Interviewer: The target is a nucleic acid-binding protein from Streptomyces: MATYDFPQDLRDAQLALHQTRAAYEEYARTLPWSAEPLPGWEAEKQLHSGFRSSKPDSPGYTEEQHAEVARFRAELLELSSTVTTHPFWKQVERGQVVDARMRLKHQHEASEAV

The starting binder is a nanobody: QVQLVETGGGLVQPGGSLRLSCTASGYTMSYYSMNWVRQAPGKGLEWLSGISPSGKNFYYVDSVKGRFTISRDNAKNTLYLQMNSLQPDDTAVYFCARLHSPPSSLSGGYWGQGTQVTVSS

Backbone model:
């Protein structure tokens, strides 16, 4: 029932946050399973859960991978701060703030871009 | 439609300077990291520099540190590259880009048409 007239700058910032998070998640899938070197293990039968999946040894992140993760995290922090501290939220009734934030967060579903 | 347009290339003598500009339209540049990439004749793409959305963080490949300076003017939707102490090895087409992936892969994203920089006596 309630509709929110989000300012364009807020909508643009939320879209950028969404796109940047998606890019980070895609990049993170290429990383070792741990940031620091850790030994893996072989698959084994566990007493109660039936089976423990194997993992290979993790070499940890390279210096370049650590740097790229740090860059993504800094960008996401900047964008998240822009969205969460936007003055528009002061105009929303207290009982509606959670709903308003959720609706902004999902606005990209109707306007997805490459 | 997202467009990036580079200007400021040209012919310059060794030791000279140029300032490249890249104007964005179709999106608000201030919410995205921006990058400069070059391609020398017969070579692959080389990432040079990147700058965070706010401009507070900036990064360079070692070969250009101290000579090139990336900056942005978010009010004008414009990215800059100040290039000093240019040498013949800097001869290349220079692109501005909003990259989809980390600089190491250079795949995807939005790219300008490029501007030619030629360093020659």
């Amino acid at each position: 029932m309630a509709t929110y007239d989000f300012p364009q700058d807020l909508r643009d910032a939320q879209l950028a946050l969404h796109q940047t998070r998606a890019a980070y998640e895609e990049y993170a899938r290429t990383l070792p399973w741990s940031a620091e070197p850790l030994p893996g293990w072989e698959a084994e039968k566990q007493l109660h859960s039936g089976f423990r999946s194997s993992k290979p040894d993790s070499p940890g992140y390279t210096e370049e991978q650590h740097a790229e993760v740090a860059r993504f995290r800094a960008e996401l922090l900047e964008l998240s701060s822009t969205v969460t501290t936007h003055p528009f939220w002061k105009q929303v009734e207290r009982g509606q703030v959670v709903d308003a934030r959720m609706r902004l967060k999902h606005q990209h579903e109707a306007s997805e871009a490459v | 439609q997202v467009q990036l347009v580079e200007t400021g290339g040209g012919l310059v003598q060794p030791g000279g300077s140029l300032r490249l500009s890249c104007t964005a339209s179709g999106y608000t540049m201030s919410y995205y990291s921006m990058n400069w990439v070059r391609q020398a004749p017969g070579k692959g793409l080389e990432w040079l520099s990147g700058i965070s959305p706010s401009g507070k963080n900036f990064y360079y490949v070692d070969s250009v540190k101290g000579r090139f300076t990336i900056s942005r003017d978010n009010a004008k939707n414009t990215l800059y590259l100040q290039m000093n102490s240019l040498q013949p090895d800097d001869t290349a087409v220079y692109f501005c880009a909003r990259l989809h992936s980390p600089p190491s892969s250079l795949s995807g994203g939005y790219w300008g048409q490029g501007t030619q920089v030629t360093v020659s006596s």

Where do they meet?

Designer: On a helical, largely acidic face of the target. The binder's CDR1 loop lies near target D12, Q19 and E75, CDR2 meets R71 and E78, and CDR3 reaches E26, Y27 and E68. Numbering is sequential along each chain, not by an antibody scheme. All structures and outcomes here are computed, so experiments might disagree.

Interviewer: The first round is Y32→N. Binder Y32 rests on target A16 and hydrogen-bonds to Q19. Is the swap expected to increase affinity?

Designer: No, a decrease is expected, and the start remains the current lead. The variant has no reliable pose, but asparagine is probably too short to replace those contacts.

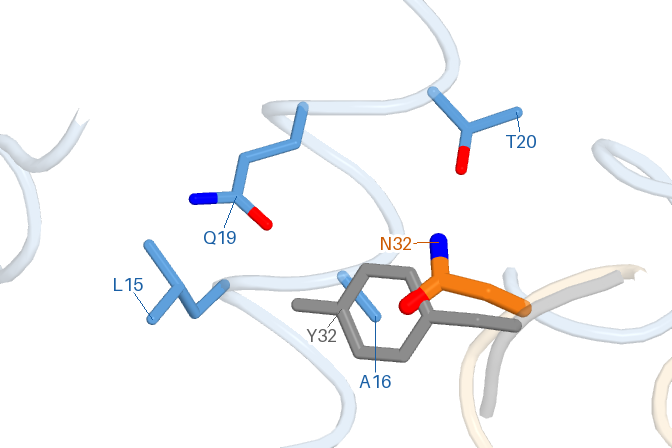
Y32→N overlaid on the earlier pose, with the old side chain gray, the new one orange, and target L15, A16, Q19 and T20 blue. The close-ups each come from a single predicted structure, whose polar contacts are dashed; only those that persist from model to model count as bonds in the text.

Interviewer: Next, Y32→F at the same spot comes with Y59→R, whose tyrosine lies against target R71. Keep or toss?

Designer: Toss; predicted binding worsens, with no clear placement. Phenylalanine lacks the hydroxyl to offer target Q19, and arginine may repel R71. Either could be responsible.

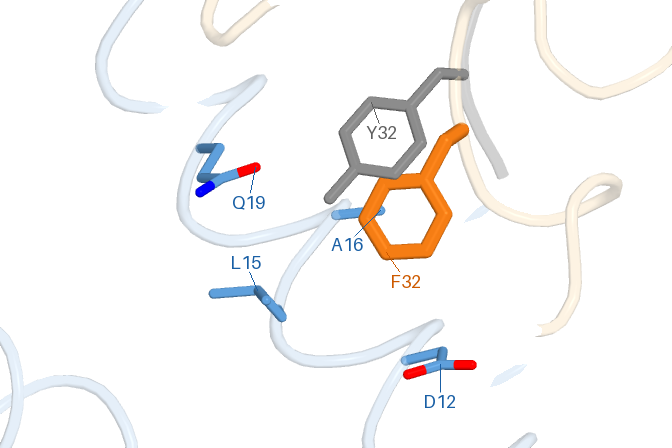
Y32→F beside target D12, L15, A16 and Q19.

Interviewer: Binder T28 hydrogen-bonds to target D12, and binder P102 sits against target Y27, E68 and F72. Is T28→S with P102→G likely to harm binding?

Designer: No, it is likely very beneficial, and the pair becomes the current lead. S28 only grazes target D12, as G102 does E68, but binder P103 now meets target R71 and binder S104 meets E68. Glycine may let CDR3 settle better, though neither swap can be credited alone.

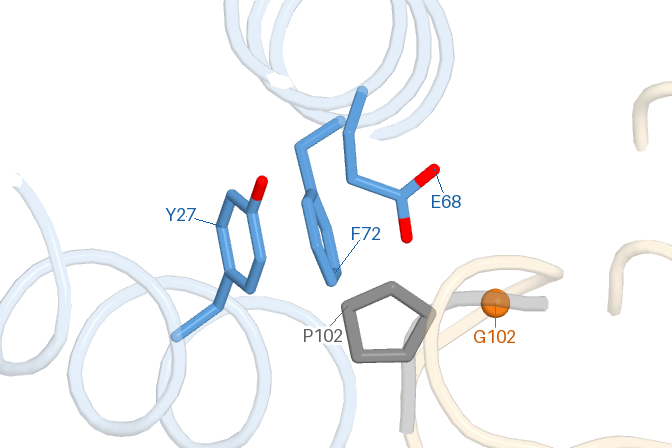
P102→G beside target Y27, E68 and F72.

Interviewer: Binder F58 and S105 make no lasting contact with the target. What is the effect of F58→T with S105→G?

Designer: Negative, and strongly so in the prediction. Neither new residue engages the target. Binder S101 gains contact with target F72, but binder P53 loses L79 and binder S104 loses E68, suggesting an indirect effect on loop shape.

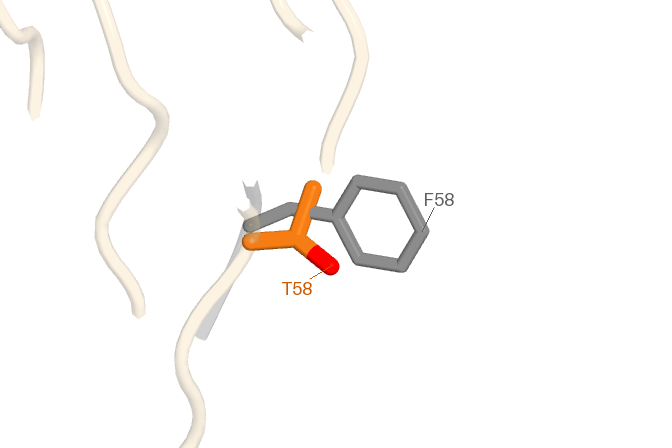
F58→T, with no target residue near enough to draw.

Interviewer: What would you expect from S105→G alone?

Designer: Much weaker binding, likely, and no dependable pose emerges. This swap could account for the previous result, though that doesn't clear F58→T. Contacts don't explain the loss; perhaps serine helps CDR3 hold its shape.

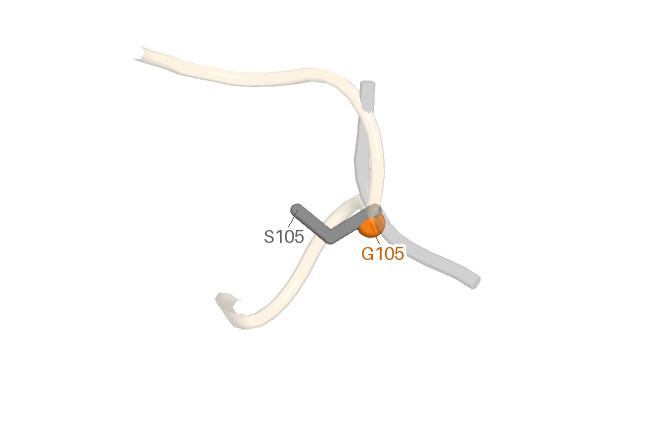
S105→G overlaid on the earlier pose, with no target residue near enough to draw.

Interviewer: Back to binder Y32, with its contacts to target A16 and Q19. Is Y32→K expected to raise affinity?

Designer: No, a large decrease is expected, and the binder's position is uncertain. A positive charge might seem suited to an acidic target, but these two partners are uncharged and probably prefer tyrosine's ring and hydroxyl.

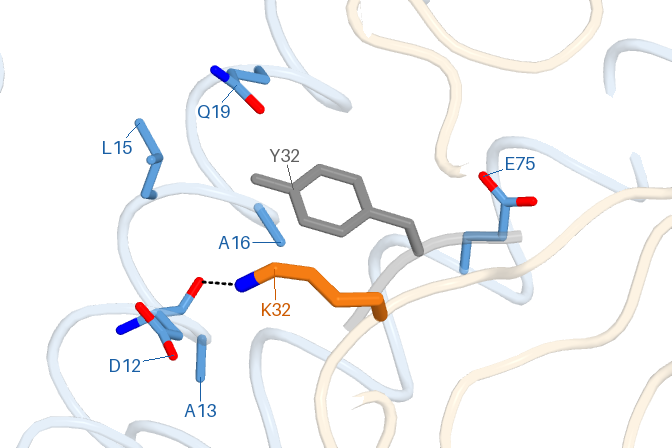
Y32→K with target residues including D12, A16, Q19 and E75.

Interviewer: Binder P103 leans on target E68 and R71. P103→G: keep or toss?

Designer: Toss; modelled binding worsens sharply, leaving no trustworthy pose. Proline supplies both a contact surface and a rigid backbone, and the loop may need both here.

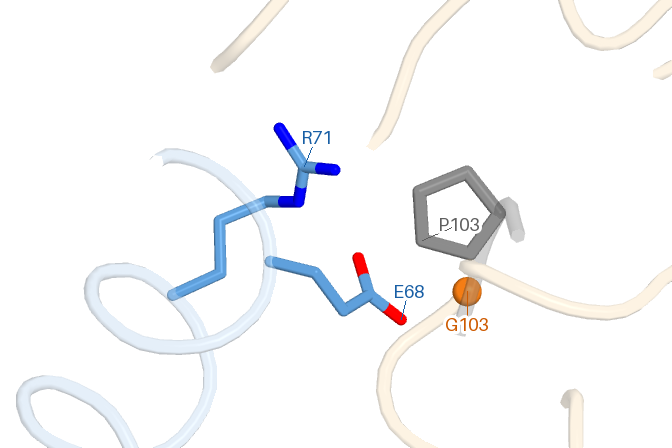
P103→G overlaid on the earlier pose, beside target E68 and R71.

Interviewer: Binder Y31 hydrogen-bonds to the backbone of target D9 and touches D12, A13, A16 and L79. Is Y31→F, together with Y32→N next door, likely to be harmful?

Designer: Yes, likely very harmful, and the contacts can't be read with confidence. Y32→N is already unfavorable on the starting design, so I suspect it, but this round can't separate the two.

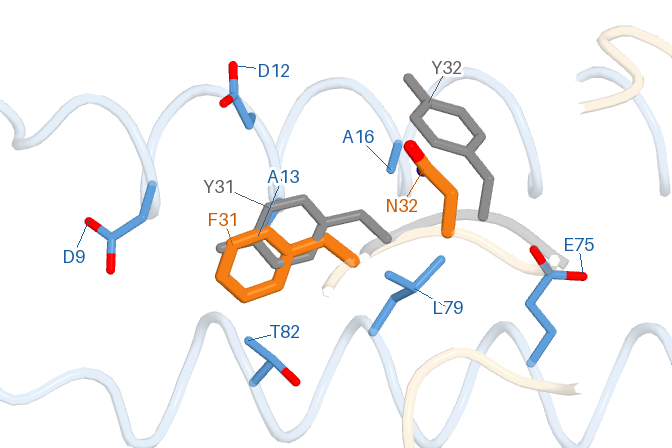
Y31→F and Y32→N with target residues including D9, D12, A16 and L79.

Interviewer: Y59→P replaces the ring lying against target R71. Its effect on binding?

Designer: Negative, by a wide predicted margin, with no settled pose. Proline removes an aromatic face that suits arginine's flat charged group, and it may also distort the binder's strand.

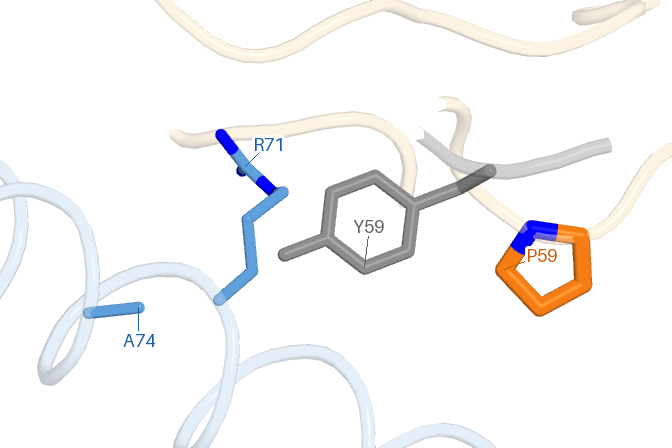
Y59→P beside target R71 and A74.

Interviewer: Binder S33 hydrogen-bonds to target E75. What would you expect from S33→N plus Y59→D, again opposite target R71?

Designer: Far weaker binding, probably, and no convincing arrangement appears. Aspartate could in principle pair with arginine, but losing the ring, enlarging residue 33, or both may outweigh that.

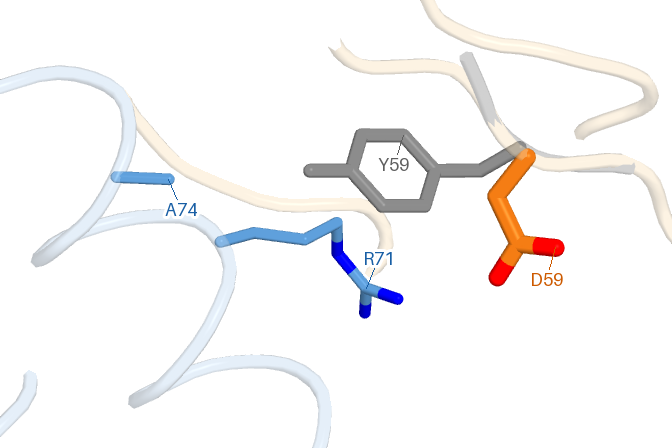
Y59→D overlaid on the earlier pose, beside target R71 and A74.

Interviewer: In the current lead, H100 only brushes target A23 and E26. Is H100→K expected to increase affinity?

Designer: Yes, an increase is expected, and it joins S28 and G102 in the current lead. K100 forms a salt bridge with target E26, although binder P103 loses its contact with E68. Lysine is longer than histidine and more reliably positive, which probably suits that glutamate.

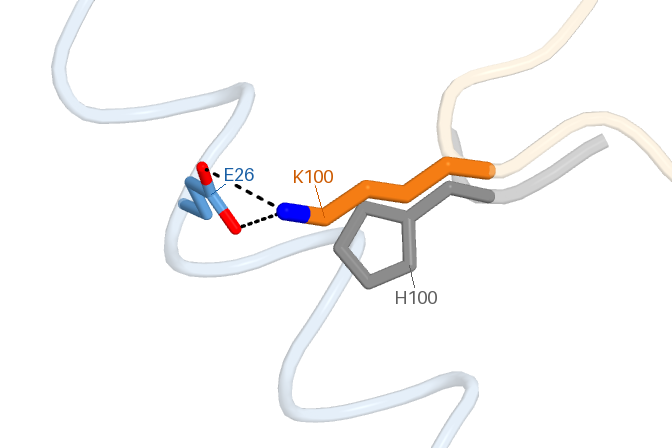
H100→K beside target E26.

Interviewer: Now Y31→F alone, removing the hydroxyl from the tyrosine that bonds to target D9's backbone. Keep or toss?

Designer: Either; predicted binding is about the same, so the current lead retains tyrosine. F31 lies against target D9, D12 and A13, without the hydrogen bond or the A16 and L79 contacts. Those seem dispensable, which points further toward Y32→N as the trouble in the earlier pair.

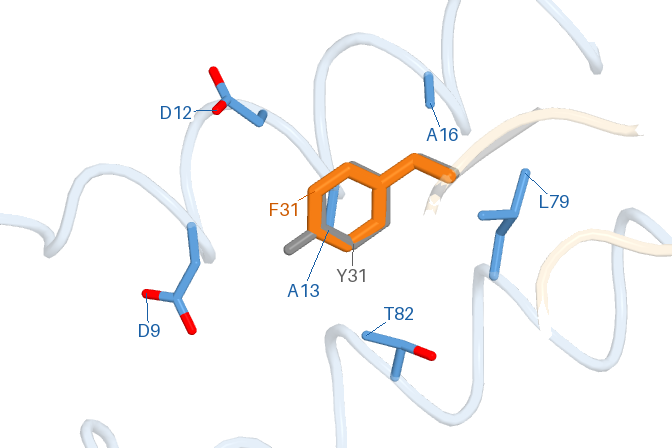
Y31→F with target D9, D12, A13, A16, L79 and T82.

Interviewer: Is S33→D, at the serine bonded to target E75, likely to hurt binding?

Designer: Yes, likely a great deal. There is no firm pose to inspect, but aspartate would replace a hydrogen-bond donor with a negative charge beside a glutamate.

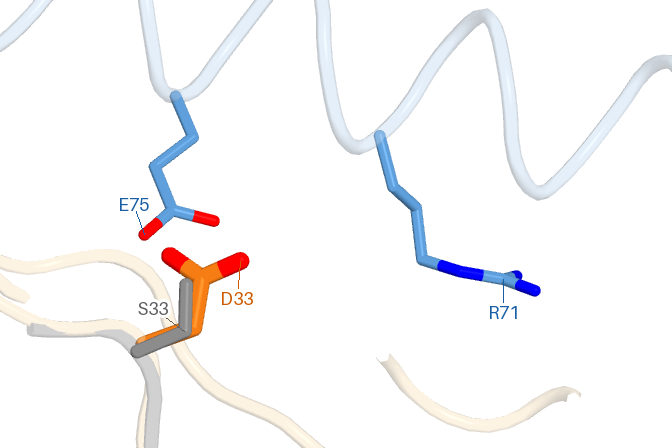
S33→D overlaid on the earlier pose, beside target R71 and E75.

Interviewer: Y31→H changes the ring that touches target D12, A13, A16 and L79. In a word?

Designer: Negative; the computed loss is large. The binder shifts, and H31 keeps only target A13. Since phenylalanine is tolerated, histidine is probably too small or too polar for this patch.

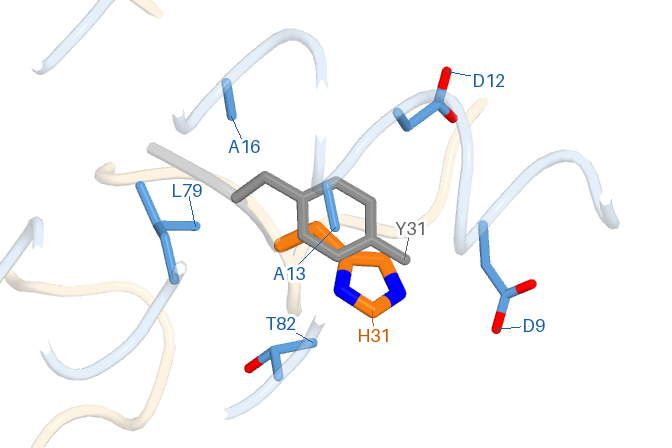
Y31→H with target D9, D12, A13, A16, L79 and T82.

Interviewer: Binder S101 makes only glancing contact with target E68 and F72. What would you expect from S101→G?

Designer: Stronger binding, probably, and it enters the current lead. G101 itself still just skims those residues. However, binder K100 now rests on target A23, and binder S104 meets Y27 and hydrogen-bonds through its backbone to E68. Meanwhile, binder Y31 loses its bond to target D9 and its A16 and L79 contacts. Extra backbone freedom may let CDR3 fit more closely.

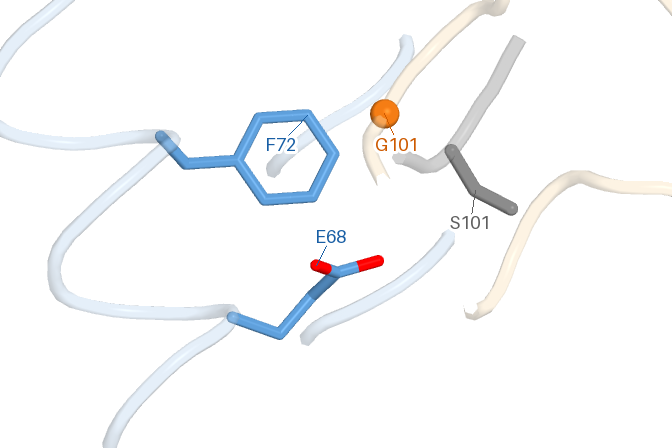
S101→G beside target E68 and F72.

Interviewer: Binder S33 holds target E75 through both backbone and side chain. Is S33→R expected to increase affinity?

Designer: No, a large decrease is expected. R33 forms salt bridges with target E68 and E75, but presses against the positive R71. Binder S52 and N57 lose their hydrogen bonds to target E78, and binder P53 loses L79. Arginine's bulk and that repulsion seem to cost more than the bridges return.

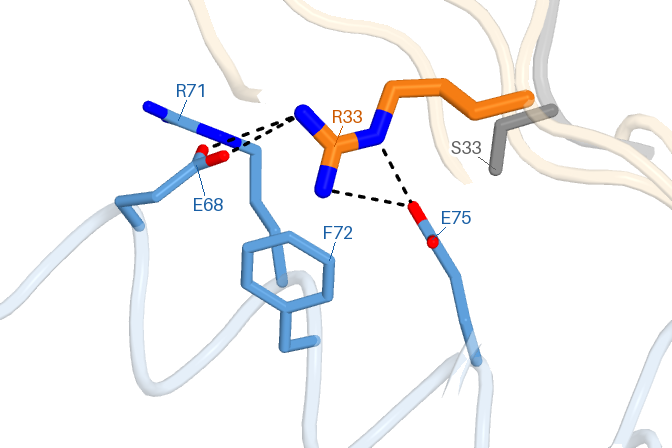
S33→R with target E68, R71, F72 and E75.

Interviewer: Which design is best overall?

Designer: The one carrying T28→S, H100→K, S101→G and P102→G. It has a confidently modelled interface and is predicted to bind far better than the start: QVQLVETGGGLVQPGGSLRLSCTASGYSMSYYSMNWVRQAPGKGLEWLSGISPSGKNFYYVDSVKGRFTISRDNAKNTLYLQMNSLQPDDTAVYFCARLKGGPSSLSGGYWGQGTQVTVSS

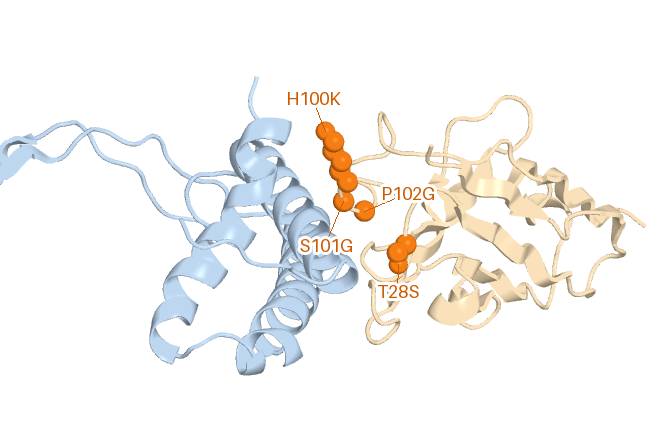
The whole final complex, with the target pale blue, the binder pale orange, and side chains that differ from the start as orange spheres.

Interviewer: So what does this target want from a binder?

Designer: In CDR1, the predictions favor tyrosine or phenylalanine at 31 against target D12 and A13, tyrosine at 32 for A16 and Q19, and a small, neutral serine at 33 for E75. In CDR2, they favor hydrogen-bond donors at 52, 54 and 57 around target E78, proline at 53 against E75 and L79, and tyrosine at 59 on R71. Of those, only 59 is varied, so the rest are inferred from contacts.

In CDR3, they favor lysine at 100 for target E26, then glycines at 101 and 102, which may help binder P103 reach R71 and binder S104 reach Y27 and E68. The case for G102 rests on a paired swap.

They disfavor glycine at binder 103 or 105, histidine at 31, losing the ring at 32 or 59, and either charge at 33. Even on this acidic face, added positive charge appears to help only where it reaches a partner without disturbing neighboring contacts.